Interviewer: A loop tyrosine, right beside the chain's only cysteine, marks this site on a rhodanese-like protein from Listeria.

The target sequence is: MYPTITNEELEAALAEQPQIVLDVRETADFDEAHIDGAVNIPINELAAKYEQLDRTKPIYVICYLGGRSQIASDFLQTQGYQVTNVSGGMNNWQSETTSS

The starting design, a 78-residue minibinder, is: NRSERRRRLREMLKRLKALIDSGELNERKLDEFKMEFLRELADVPPPAVLEAAEQVDKLVKEGGDVDELVDIIMEIVA

Predicted complex (target, then binder):
């Protein structure tokens, strides 16, 4: 079992210290607007690329509305990662974003 | 029940295909589909769910036949 938090809770956590944020949306959507410093691994690439993620720190998993992040969180937990699902998604993200 | 799962998956994927074909699929509707998909596969091990979700993404990106996709997904989650 892993926790699920709101966008406001993630915002608060980011305000306190750096956090690992994994954004599993398509790269084109990520490039248009994302949380600064987030790592993008589209969900269809996750099985091939997840090992690059730091196993020693919590990972906050986000997508657009919550569907992909939940699938990703379930998978990563089976692989031994400490995950937290972000239920609000980029759809409801109210704080600053950046482009890439 | 395997036959009911197949029927529900076919219905879900037909609705998704219709959105693709009409040009109405967007990020919101795709994630809403993925949430419904996860609920249908709630008793399936997560690695298989992820593999099945990858096959759905191929329909979105490349098109394809719903019945063939249902067959592929049913094999993955068997």
């Amino acid at each position: 079992m892993y926790p699920t938090i709101t966008n406001e809770e993630l915002e608060a956590a980011l305000a306190e210290q750096p956090q690992i944020v994994l954004d599993v949306r398509e790269t084109a959507d990520f490039d248009e607007a994302h949380i600064d410093g987030a790592v993008n691994i589209p969900i269809n690439e996750l099985a091939a690329k997840y090992e690059q993620l730091d196993r020693t720190k919590p990972i906050y998993v986000i997508c657009y509305l919550g569907g992909r992040s939940q699938i990703a969180s379930d998978f990563l937990q089976t692989q031994g990662y400490q995950v937290t699902n972000v239920s609000g998604g980029m759809n409801n993200w109210q704080s600053e974003t950046t482009s890439s | 029940n395997r036959s009911e799962r197949r029927r529900r998956l076919r219905e879900m994927l037909k609705r998704l295909k219709a959105l693709i074909d009409s040009g109405e699929l967007n990020e919101r509707k795709l994630d809403e589909f993925k949430m419904e998909f996860l609920r249908e596969l709630a008793d399936v091990p997560p690695p298989a769910v992820l593999e099945a979700a990858e096959q759905v993404d191929k329909l979105v990106k490349e098109g394809g036949d719903v019945d063939e996709l249902v067959d592929i997904i049913m094999e993955i989650v068997a």

How do they meet?

Designer: The binder's second helix lies against that loop and the target helix following it, while its third helix covers an adjoining surface. All the structures and binding effects discussed here come from computation, not from measurement.

Interviewer: With the starting design as the reference, what do the binder changes M35Q and L50W do?

Designer: Together they are predicted to weaken binding greatly. In the reference, M35 in helix 2 rests on the target's L65, G66 and G67, and L50 in helix 3 meets its I43, A47 and F75. The variant cannot be placed reliably. Glutamine may be too polar or tryptophan too bulky, but the two effects are not separated.

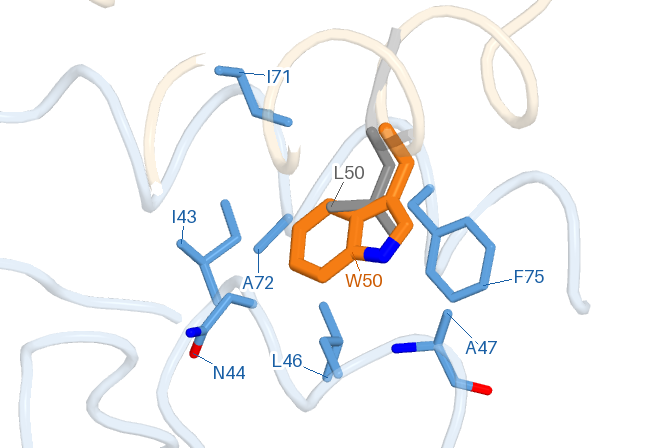
L50W is laid onto the earlier design's pose near target I43, A47 and F75, with the old side chain gray, the new one orange and target residues blue. Only one of the repeated predictions is pictured each time, with dashes for its possible hydrogen bonds; the discussion ignores those that don't recur across predictions.

Interviewer: What about L38Y?

Designer: Predicted affinity decreases. The leucine, in helix 2, sits against the target's Q70 and I71. An aromatic ring may be too large there, though the variant has no dependable structure to show it.

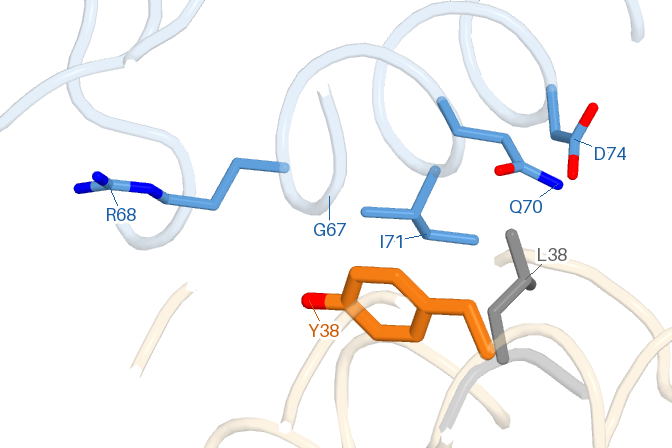
L38Y is shown beside target Q70, I71 and D74.

Interviewer: And D57T?

Designer: It comes out far behind in the prediction. D57, in helix 3, only grazes the target's I43 and N44, and the variant's placement is uncertain. Such light contact does not explain so large a loss.

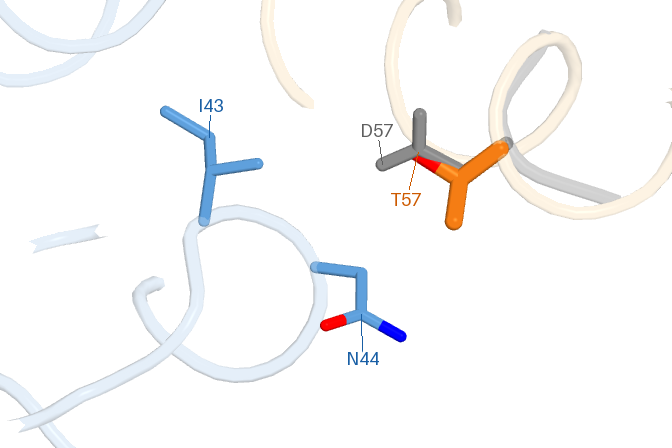
D57T appears with target I43 and N44.

Interviewer: How does E27M fare together with L38Y?

Designer: The pair is predicted to impair binding severely, and it yields no trustworthy complex. E27, in helix 2, forms salt bridges with the target's R25 and R68, which methionine cannot do. Since L38Y alone costs less, losing that charge plausibly adds to the damage.

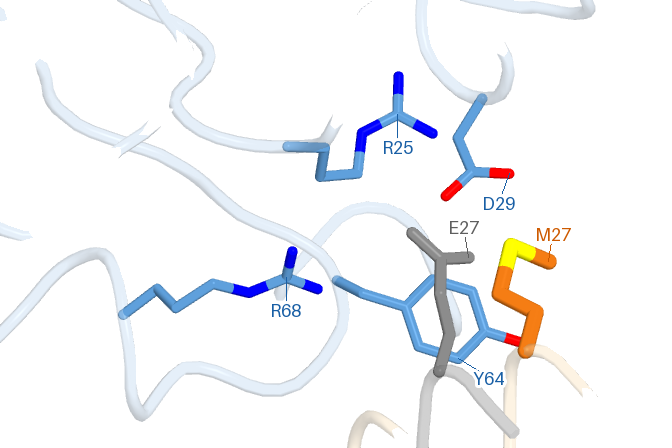
E27M is shown among target R25, D29, Y64 and R68.

Interviewer: What happens with K34F and K61H?

Designer: Predicted affinity increases sharply, and this variant becomes the reference. In helix 2, K34 lies against the target's G67 and I71; phenylalanine keeps both and adds R68. In helix 3, H61 replaces the lysine's salt bridge to target E26 with a hydrogen bond. Binder V49 and L50 also pick up target I71 and L46, respectively. A ring probably suits the surface around I71 better than a charged side chain, but neither change is tested alone.

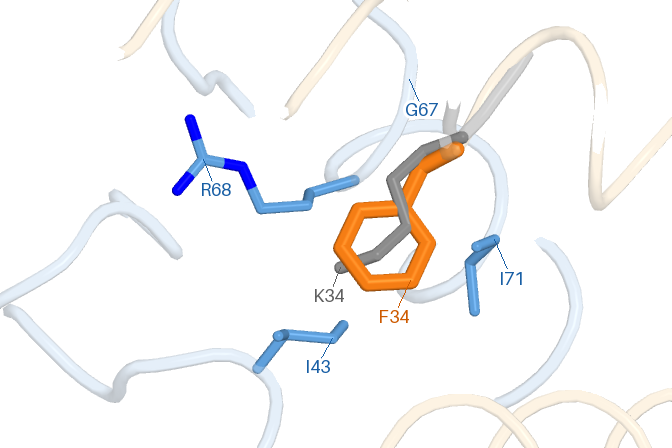
K34F is drawn with target I43, G67, R68 and I71.

Interviewer: From there, what about R28A with L50D?

Designer: That is predicted to be strongly deleterious. R28, in helix 2, leans on the target's Y64 and L65 and hydrogen-bonds to N91, whereas alanine retains only Y64. L50 touches target I43, L46, A47 and F75, whereas aspartate retains only F75. Putting a charge on that hydrophobic patch is likely costly, though either change could account for the drop.

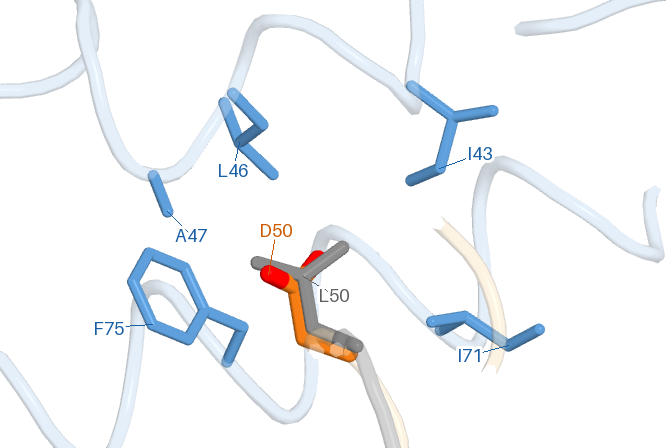
L50D is shown with target I43, L46, A47, I71 and F75.

Interviewer: What does D57M do?

Designer: It is predicted to strengthen binding, and it joins K34F and K61H in the reference. In the previous reference, the aspartate hydrogen-bonds to the target's N44 but sits near E26, another negative charge. Methionine gives up that bond and settles against I43 and N44. Charge relief may help, but threonine is also uncharged and fares badly in the starting design, so the long nonpolar side chain probably matters.

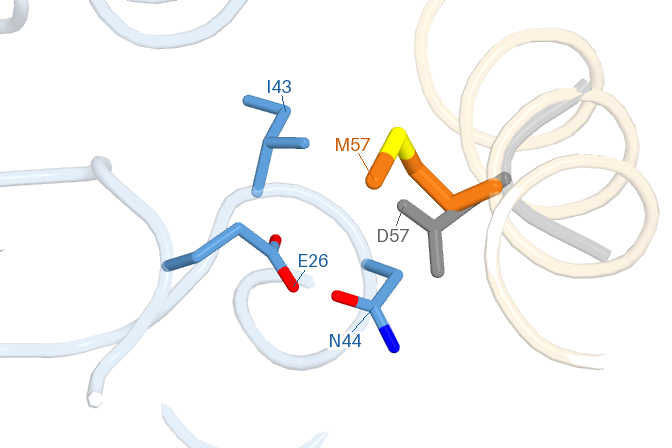
D57M appears beside target E26, I43 and N44.

Interviewer: And E27F with P46T?

Designer: Predicted affinity decreases steeply, leaving no reliable binding arrangement. In the reference, E27 pairs with the target's R25 and touches D29 and Y64, while P46 in helix 3 rests on target D74 and T78. This is another large loss involving the glutamate, which suggests its charge is useful despite nearby D29. Replacing the rigid proline could also contribute.

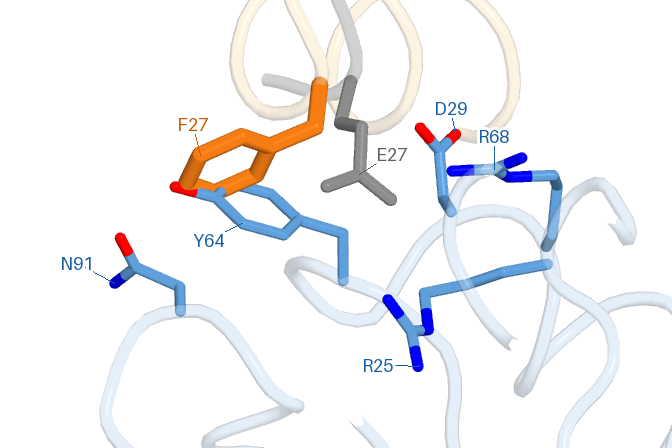
E27F is laid onto the earlier design's pose near target R25, D29, Y64 and R68.

Interviewer: How does L38V compare?

Designer: It is predicted to be neutral, so the reference keeps leucine. Valine still reaches the target's Q70 and I71, and the shorter side chain apparently suffices.

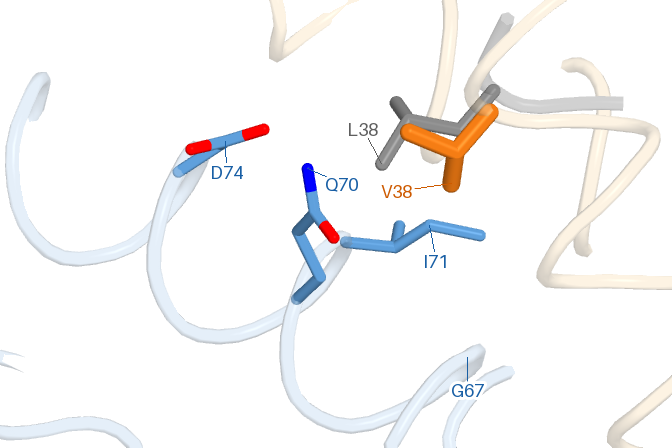
L38V is drawn with target Q70, I71 and D74.

Interviewer: What about V49I and H61S?

Designer: They come out about level in the prediction and are not carried forward. Either valine or isoleucine at 49, in helix 3, touches the target's I71. Serine at 61 loses the hydrogen bond to target E26 and finds no lasting partner. That bond therefore looks dispensable, which hints, without proving it, that F34 matters more in the earlier gain.

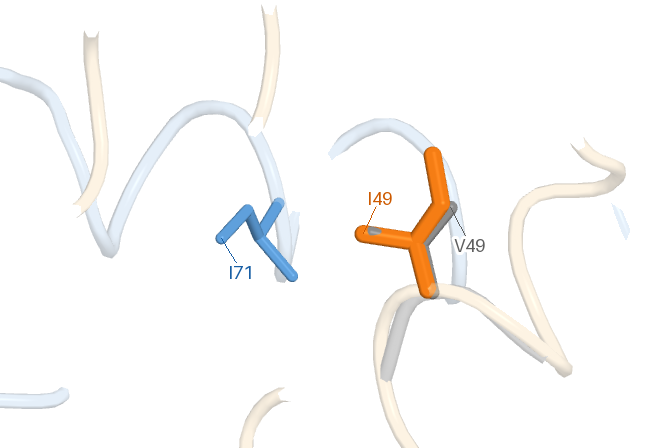
V49I is shown next to target I71.

Interviewer: And L50Y?

Designer: Predicted affinity is essentially unchanged, and leucine stays. Tyrosine covers the same target residues, I43, L46, A47, I71 and F75, and adds hydrogen bonds to the backbone of I43, L46 and A47. Meanwhile, binder V49 loses target I71, and binder E54 loses target N44. Those shifts, or the cost of taking a hydroxyl out of water, may cancel the benefit.

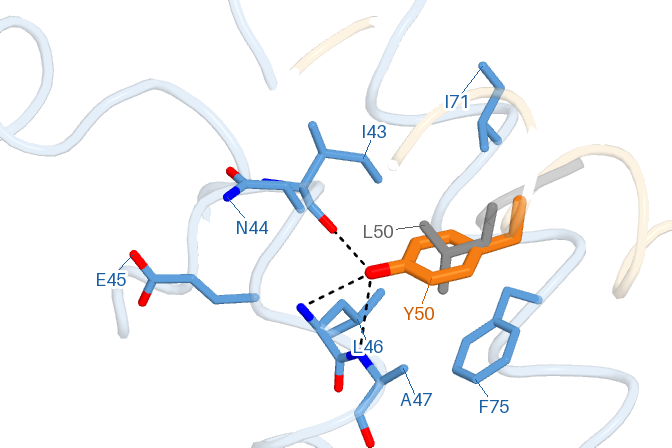
L50Y appears among target I43, L46, A47, I71 and F75.

Interviewer: What does L38S do?

Designer: It leaves predicted binding about where it is, and the reference stands. Serine keeps the target's I71 but no longer reaches Q70. Taken with valine and tyrosine, this suggests that position 38 tolerates shrinking more readily than growing.

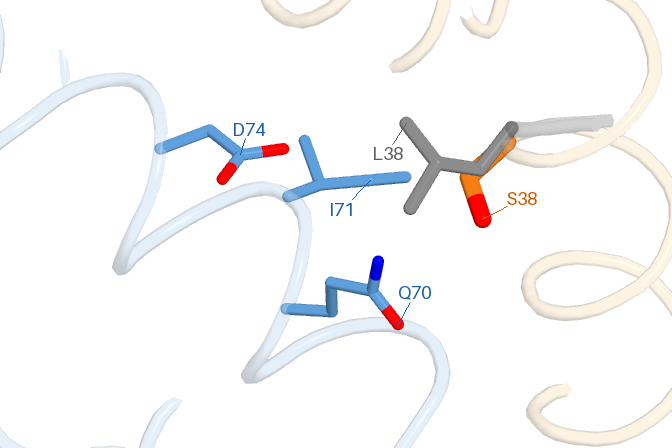
L38S is shown with target Q70, I71 and D74.

Interviewer: How about F37L with P47V?

Designer: The pair is predicted to be neutral and is not kept. F37, in helix 2, only brushes the target's I71, and leucine makes no persistent contact. At 47, in helix 3, valine meets target F75 as proline does, so little seems to be gained or lost.

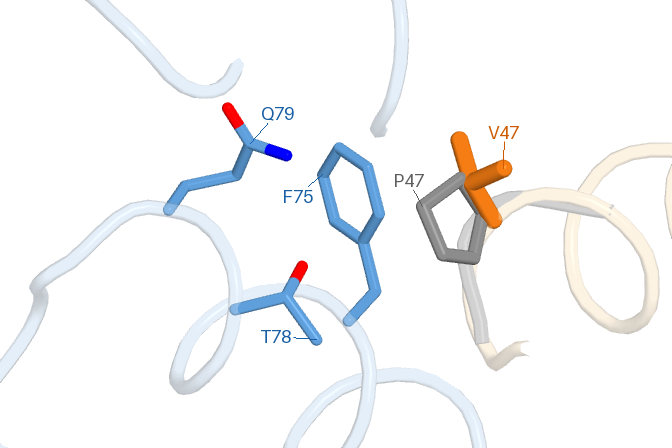
P47V is drawn near target F75, T78 and Q79.

Interviewer: And P47S combined with L50Y?

Designer: This variant roughly ties with the reference in the prediction and does not replace it. Serine gives up the proline's contact with target F75, while tyrosine again hydrogen-bonds to the target backbone at I43, L46 and A47. Because L50Y alone is also neutral, proline at 47 seems unnecessary, at least alongside tyrosine.

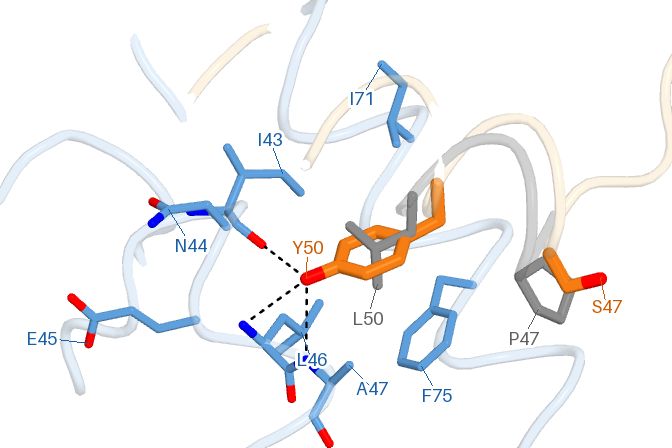
L50Y and P47S are shown with target I43, L46, A47, I71 and F75.

Interviewer: What happens with F37I?

Designer: Predicted affinity holds steady, so phenylalanine remains. Its glancing touch on the target's I71 disappears with isoleucine, as it does with leucine. Position 37 appears peripheral to the interface.

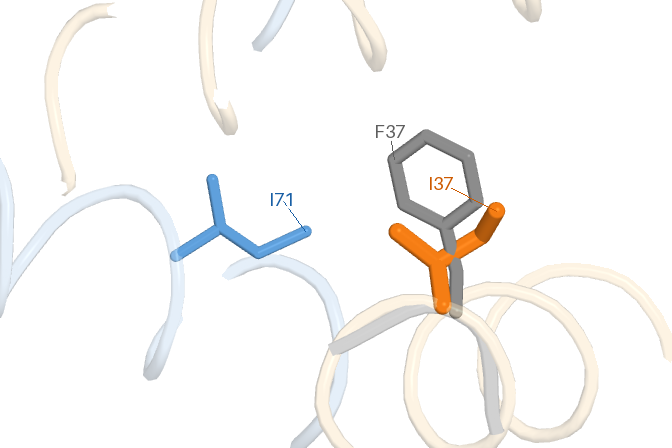
F37I appears with target I71.

Interviewer: What about R28Y and M57H?

Designer: They are predicted to impair binding, and neither is adopted. Tyrosine at 28 still lies on the target's Y64 and L65 but lacks the arginine's hydrogen bond to N91. Histidine at 57 hydrogen-bonds to target E26 and N44 but loses the methionine's packing against I43. Either loss could be responsible, and the new polar contacts apparently do not compensate.

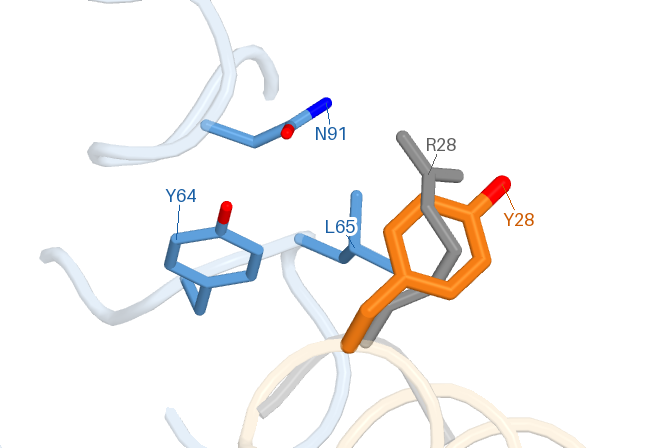
R28Y is shown beside target Y64, L65 and N91.

Interviewer: Which design is best overall?

Designer: The one carrying K34F, D57M and K61H. It comes out far ahead of the start in the prediction, and its interface is modelled with confidence.

Its sequence is: NRSERRRRLREMLKRLKALIDSGELNERKLDEFFMEFLRELADVPPPAVLEAAEQVMKLVHEGGDVDELVDIIMEIVA

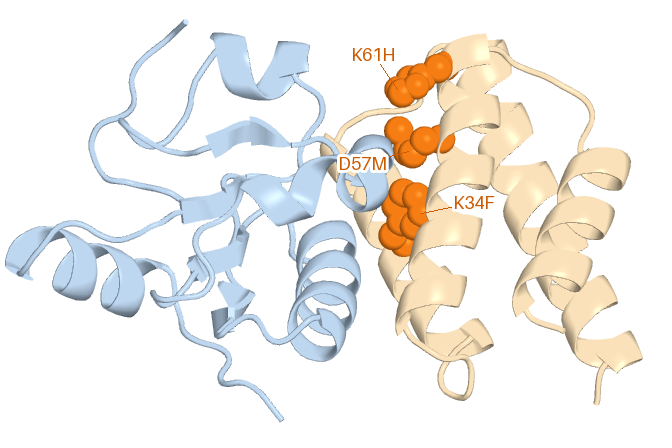
The whole final complex shows the target in pale blue and the binder in pale orange, with the changed side chains F34, M57 and H61 as orange spheres.

Interviewer: So what does this target want from a binder?

Designer: The predictions favor nonpolar packing across the target's I43, I71 and F75, with charged partners around its Y64 loop. On the binder, that means phenylalanine at 34, a long nonpolar side chain such as methionine at 57, and leucine or tyrosine at 50.

They also favor keeping glutamate at 27 for target R25, arginine at 28 for target N91, and the binder's M35 and P46, although the evidence for these, as for F34, comes from paired changes. Binder D31 hydrogen-bonds to the loop's backbone and forms a salt bridge with target R68, so it looks important, but no variant tests it.

Binder positions 37, 47, 49 and 61 accept the alternatives tried, and 38 can be small. The predictions argue against tyrosine at 38 and threonine at 57 and, less directly, against aspartate or tryptophan at 50 and trading the packing at 57 for hydrogen bonds.